Side-chain choices in a minibinder for a four-helix bundle

The binder covers a two-part surface on a four-helix bundle protein from Bacteroidota. One part is formed by the N-terminal loop and the helical turns that follow it, and the other by a face of the C-terminal helix, where aromatic and polar side chains lie together.

Target sequence: MTKVTRFEDLRCWQLARKLTFQVYTMSNQGQLAKDFDTRSQFKRAGLSIMNNIAEGFGRFSPKDFIKFLDYAAASCTEVKSMTYLMLDLSYFPAEDIESLQNQTEEAKASILAFIKYLRNKVGQ

Starting binder, 94 residues: SDEEEEKKKLAEILKFFEDEDPKALLEIFTDEALISLLDFAIEKYKEEPNNKAYKKIIEVIIEYLEENEKDLTKKQVKEVKELKKKYEKVLAEQ

The predicted pose of the binder on its target:
Amino acid sequence: MTKVTRFEDLRCWQLARKLTFQVYTMSNQGQLAKDFDTRSQFKRAGLSIMNNIAEGFGRFSPKDFIKFLDYAAASCTEVKSMTYLMLDLSYFPAEDIESLQNQTEEAKASILAFIKYLRNKVGQ
Amino acid sequence: SDEEEEKKKLAEILKFFEDEDPKALLEIFTDEALISLLDFAIEKYKEEPNNKAYKKIIEVIIEYLEENEKDLTKKQVKEVKELKKKYEKVLAEQ
């Protein structure tokens, strides 16, 4: 049964899920796997995207949901910021970093589109 | 009931997007959710054939799903084809 009333129905959550999976995959690879502090923060930032979207969805008001979506968008930026460090440290090929940065921007854009939808719904 | 609750939410979404760019739906909802919305929108258009917004929403969703057919399961591809035929019948009866 297809449902439009679950956080799984949101494109932004599905993109965040895919992004978080990639964050975890990369965190277990190469030099990043050995850099415990960086790896730990990277994983937390990725999880924060998914979990803020899901928690915001569980709220009873669009205004509260928007606050959690803002946190999710900020966590997208945090992930992207950390990818520049990984590029500078040569933890991954530039191609892999660019791919992750694109996933991050896609997830953030979807979050912002949903924030716009919720703001318009609140204004009505 | 769960079915009535879903229909209420689908109606809410359709009503909101009557006055918005329907392409925004593509950025907000998954393909699975878009298929559900498409099915619902066709039924509503059948009931309200003068509603040009429903027609536009239906056509935007169909175009998107056909352009991105490779991302759909075989079951979903079949559903989209059946819904497109249903829509075409509704248009022909206009």

All structures and outcomes described here come from computation, and none has been measured.

At the start, binder helix 1 lies against target V4 and T5 and extends to target Y117 and K121. Helix 2 meets target F114 and Y117, and the loop after it runs along target D9. Each step edits the parent, the best binder so far. Residues belong to the binder unless marked as the target's.

1. F16K is predicted to be neutral, so the parent stays. In helix 1, F16 rests against target Y117, N120 and Q124. Lysine keeps only the tyrosine contact but adds a hydrogen bond to it, which may offset the lost packing.

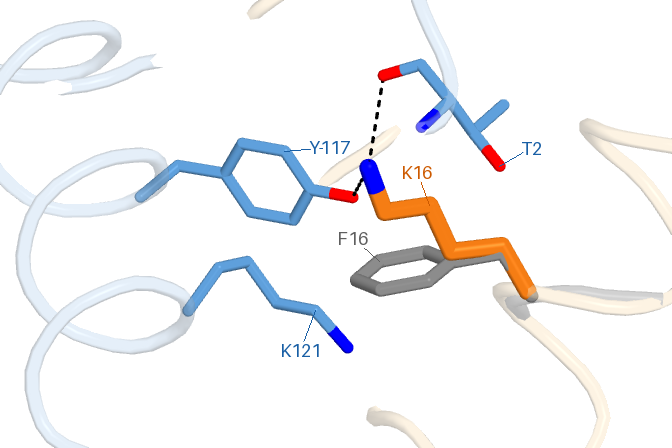
F16K near target Y117 and K121, with the old binder laid onto the new pose, the old side chain gray, the new one orange and target residues blue. Dashes in these pictures mark polar contacts in a single prediction; some don't hold up in repeat predictions, and the text doesn't count them.

2. F16D/E32D is superior by the score and becomes the parent. D16 packs against and hydrogen-bonds to target Y117, as lysine does, but its negative charge also allows a salt bridge to target K121. Position 32, in helix 3, gives up a glancing contact with target R6. The salt bridge is a plausible cause, although the edits are not separated.

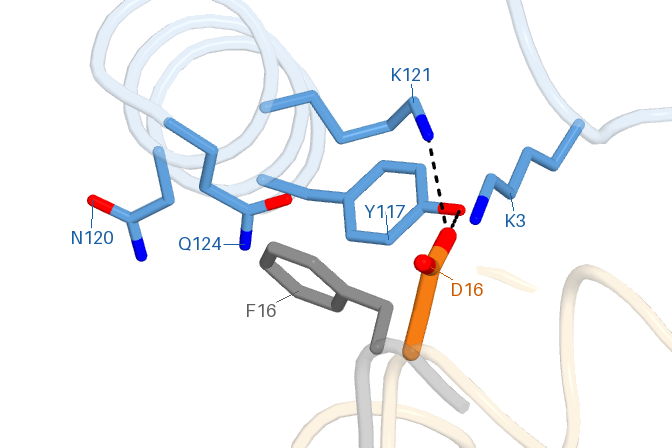
F16D beside target Y117, N120 and K121.

3. E20Q raises predicted affinity and is carried forward. In the loop after helix 1, glutamate only grazes target N120, whereas glutamine hydrogen-bonds to it. An amide can both donate and accept hydrogen bonds, which probably makes it a better partner for asparagine.

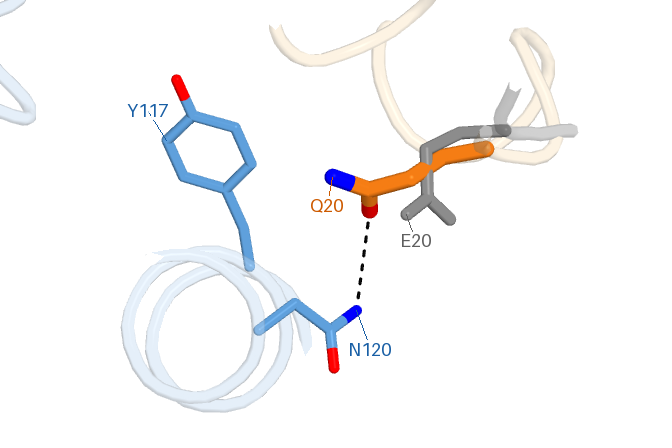
E20Q with target Y117 and N120.

4. I28F/T30Y is predicted to be strongly deleterious and is dropped. In the parent, I28 of helix 2 nestles against target A113, F114 and Y117, and the backbones of I28 and T30 hydrogen-bond to those of target R11 and D9, respectively. The variant cannot be placed reliably, perhaps because this close approach leaves too little room for the added rings.

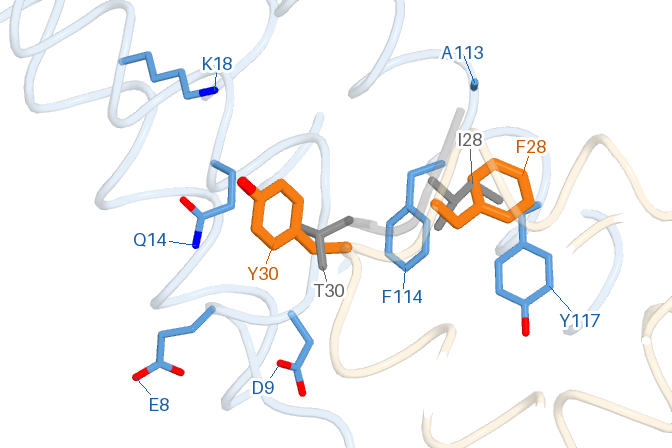
I28F/T30Y among target D9, Q14, F114 and Y117.

5. E27Q/F29D is far inferior by the score and is discarded. The parent's E27 has a backbone hydrogen bond to target S110 and leans on target A113, while F29, in the following loop, skims target D9, L10 and R11. No dependable binding geometry emerges for the variant, and this pair alone cannot show which edit is responsible.

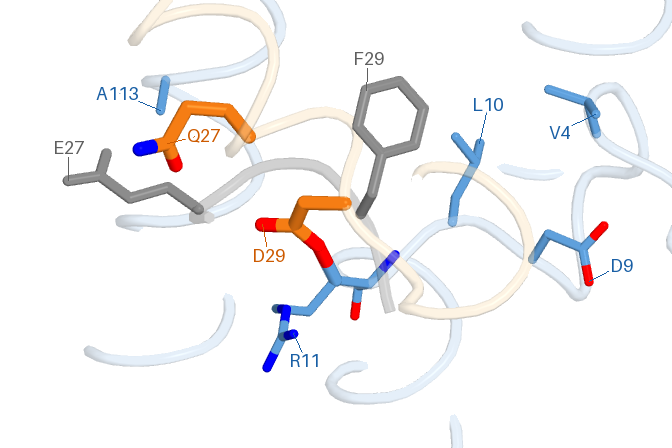
E27Q/F29D near target D9, L10, R11 and A113.

6. With F29K alone, predicted affinity is much lower, and the parent stands. The binder's placement again becomes uncertain. The light target contacts of F29 hardly explain so large a loss, so the ring may instead support the loop between I28 and T30. A charged replacement would do that poorly, which could also account for step 5.

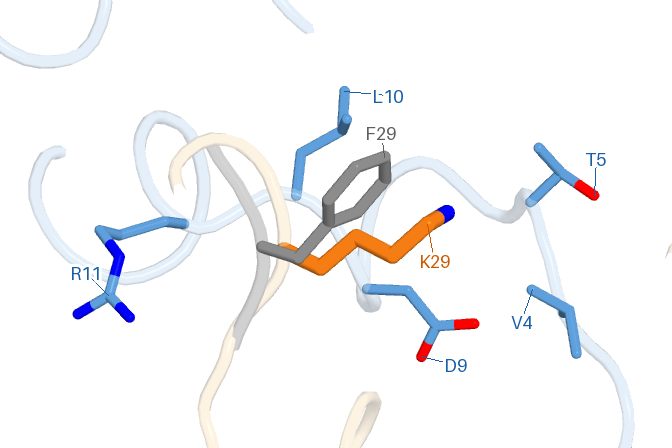
F29K beside target D9, L10 and R11.

7. K9Q/L26V leaves predicted affinity about level and is not kept. In helix 1, glutamine retains lysine's contact with target T5 but loses target V4. In helix 2, valine brushes target R11 just as leucine does. Neither original side chain appears essential.

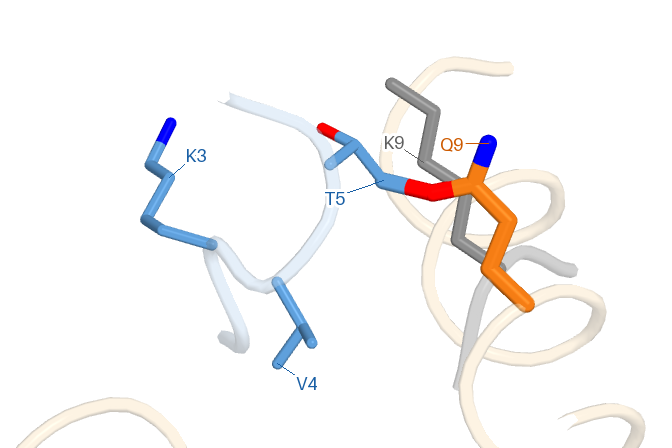
K9Q with target K3, V4 and T5.

8. E6A/A24L is predicted to be beneficial, and both edits are retained. Alanine at position 6 loosens the contact of helix 1 with target T5. In helix 2, A24 has no consistent partner, but leucine reaches target A113, K116 and Y117. Covering their nonpolar portions could explain the gain, though E6A may contribute.

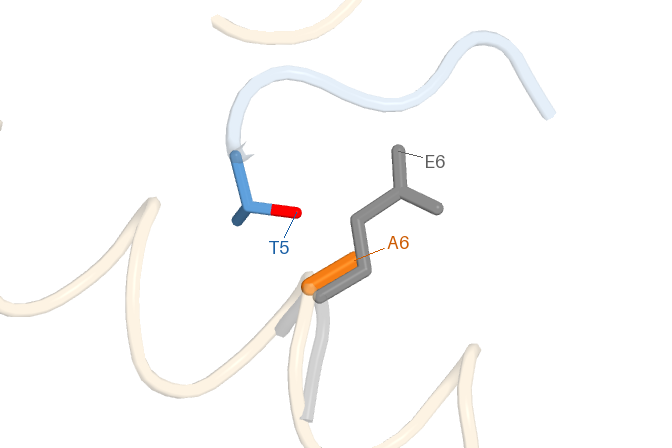
E6A next to target T5.

9. Q20M/D32K is about equal by the score, leaving the parent in place. Methionine loses the hydrogen bond to target N120 but packs against target Y117 and N120, possibly an even trade. Position 32 leaves target T2 and brings a positive charge near target R6, with no evident net penalty for the pair.

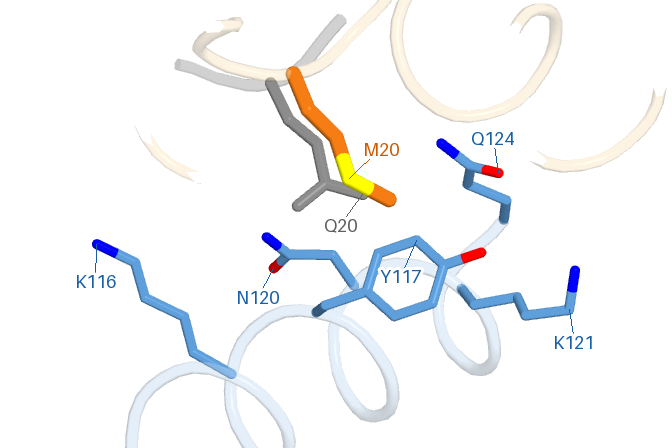
Q20M near target Y117 and N120.

10. Predicted affinity is lower for F17R/L24Q, which is set aside. Position 17, in helix 1, touches target Y117 with either side chain, while Q24 loses leucine's contacts with target A113 and K116. D16 also separates from target Y117. New polar contacts form with target R11, but apparently do not repay the loss of nonpolar packing.

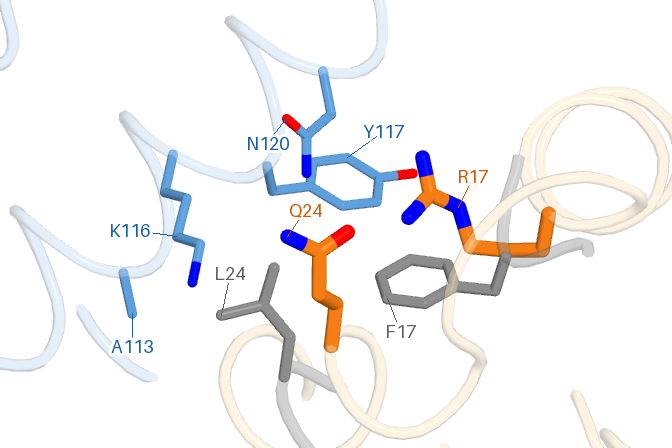
F17R/L24Q facing target A113, K116 and Y117.

11. E27F/D32K is far inferior by the score and is not adopted. F27 preserves the backbone hydrogen bond to target S110 and the contact with target A113, while K32 loses target T2. These contacts do not explain the drop. Since D32K is tolerated in step 9, the aromatic ring is the likelier cause, though it is not tested alone.

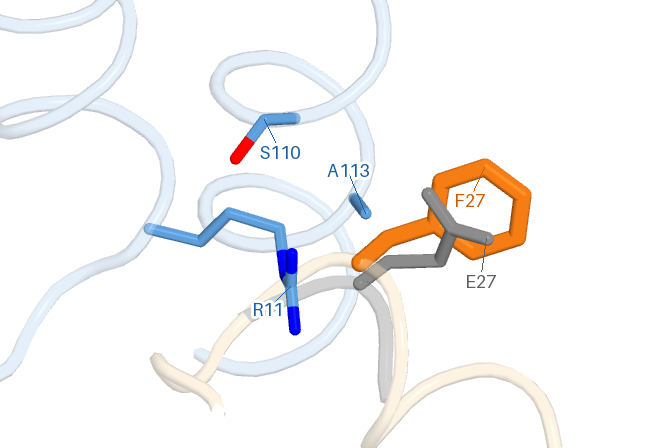
E27F with target R11, S110 and A113.

12. E12W/A33L is predicted to be deleterious, so the parent remains. Tryptophan replaces a salt bridge from helix 1 to target K121 with a marginal contact to target Y117. In helix 3, position 33 shifts from target V4 to target D9, and elsewhere Q20 lets go of target N120. The lost polar pairings may outweigh any benefit of added bulk.

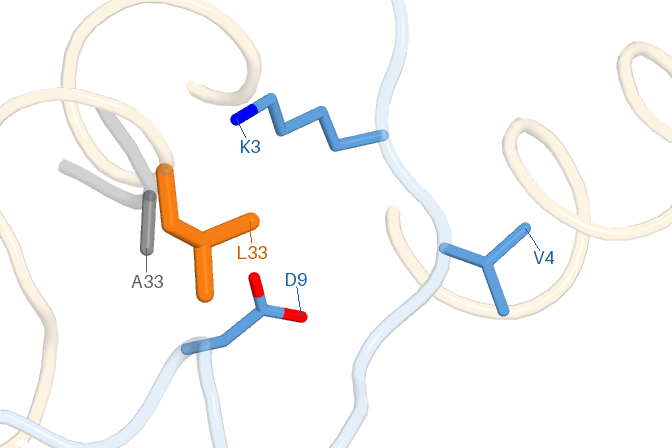
A33L beside target K3, V4 and D9.

13. D16W/D32Y sharply lowers predicted affinity and is rejected. Tryptophan lies against target Y117 and N120 but lacks aspartate's hydrogen bond and salt bridge, and Y32 only grazes target D9. Q20 loses target N120 and L24 loses target Y117, suggesting that the extra bulk disturbs neighboring contacts.

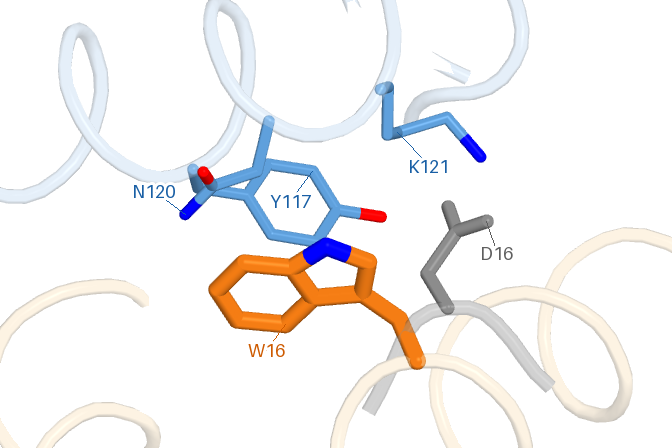
D16W among target Y117, N120 and K121.

14. D19T/L26P is superior by the score and gives the new parent. Direct contacts do not explain it: position 19, in helix 1, still has no steady partner, and position 26 still just brushes target R11. Q20 gains packing and a hydrogen bond to the backbone of target Y117, while L24 loses that tyrosine. Either edit might reseat the binder, proline perhaps by restricting its backbone.

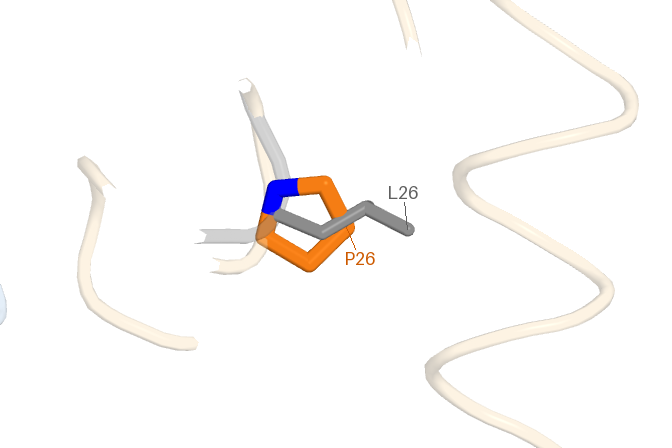
L26P, with no target residue near enough to draw.

15. For Q20H/Y64W, predicted affinity is far lower, and neither edit is kept. Histidine still touches target N120 but loses glutamine's hydrogen bonds to target N120 and Y117. In helix 4, tryptophan forfeits the hydrogen bond from Y64 to target R11. Either loss could matter.

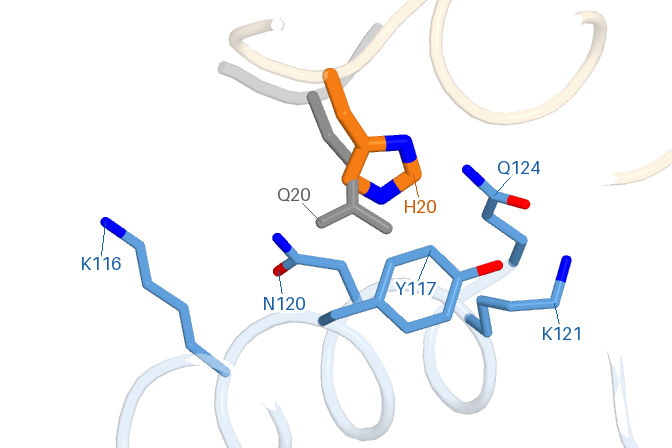
Q20H near target K116, Y117 and N120.

16. E3D/E27D is predicted to be neutral, and the parent is unchanged. Position 3, in helix 1, makes no lasting target contact in either form. D27 keeps the backbone hydrogen bond to target S110 and the packing on target A113, so the shorter acid seems sufficient.

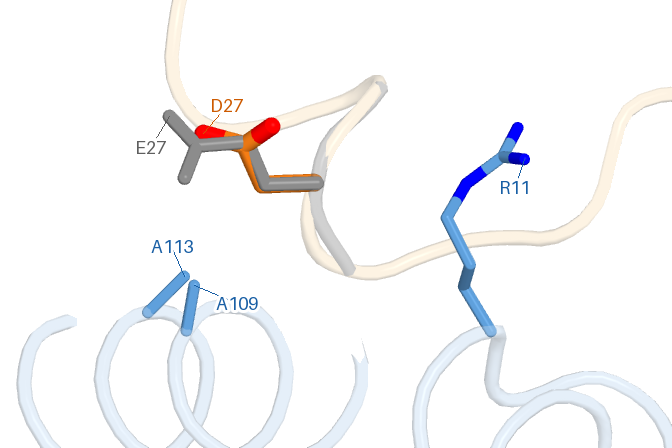
E27D beside target R11, A109 and A113.

17. T30S roughly ties with the parent by the score and is not taken up. Serine preserves the backbone pairing and packing with target D9, and adds a hydrogen bond to that residue's backbone. Threonine's methyl group thus appears dispensable.

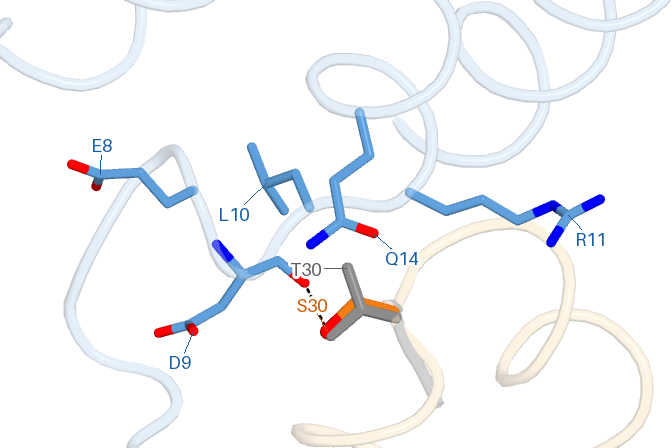
T30S with target D9, L10 and Q14.

18. K9R/F29P is predicted to be highly deleterious and is abandoned. The parent's K9 contacts target V4 and its F29 skims target D9, L10 and R11, but the variant has no trustworthy placement. Proline removes both the aromatic ring and a backbone NH, and step 6 makes position 29 the stronger suspect.

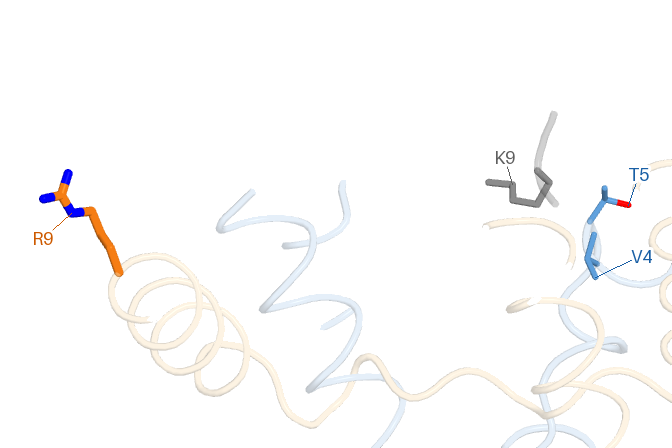
K9R near target V4 and T5, with the variant laid onto the parent's pose.

19. D16E/T30M is much inferior by the score, and the parent holds. Glutamate retains the hydrogen bond to target Y117 and the salt bridge to target K121. Methionine keeps the backbone pairing with target D9 and also reaches target L10, R11 and Q14, while K9 loses target V4. The contacts offer no clear cause, though longer side chains may crowd the site or cost more to immobilize.

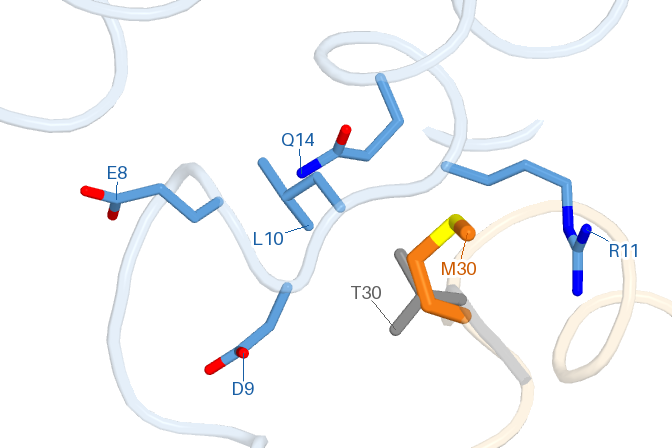
T30M among target D9, L10, R11 and Q14.

The best design is the parent from step 14. It carries E6A/F16D/D19T/E20Q/A24L/L26P/E32D, is far superior to the start by the score, and has a confidently predicted interface.

Final sequence: SDEEEAKKKLAEILKDFETQDPKLLPEIFTDDALISLLDFAIEKYKEEPNNKAYKKIIEVIIEYLEENEKDLTKKQVKEVKELKKKYEKVLAEQ

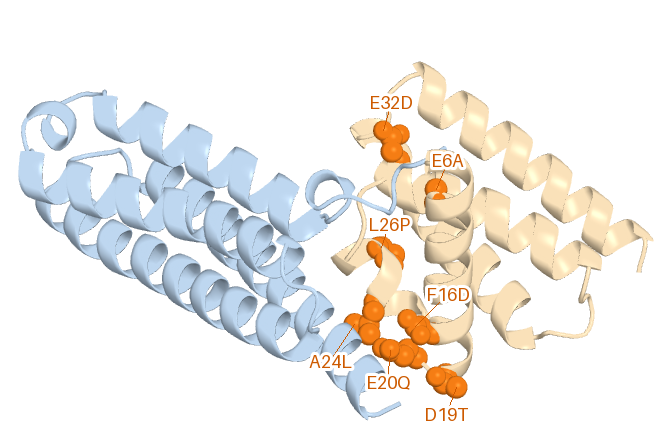
The final complex, with the target pale blue, the binder pale orange and side chains that differ from the start as orange spheres.

Against this target, the predictions favor a nonpolar center, with F17, L24 and I28 covering the patch around target A113, F114 and Y117, and L10 and I13 resting on target V4. Around it they favor matched polar groups: E12 and a short acid at position 16 for target K121, and Y64 for target R11. Glutamine at position 20 suits target N120, although methionine appears tolerated. The backbone pairing of positions 28 and 30 with target R11 and D9 fares best with phenylalanine at 29 and a small threonine or serine at 30. Either acid serves at 27, and the best design combines proline at 26 with threonine at 19.

The predictions argue most directly against replacing F29, despite its slight contact with the target. On the less certain evidence of paired edits, they also disfavor polar residues at 17 and 24, aromatic rings at 20, 27 and 28, and larger side chains at 12, 16, 30, 33 and 64.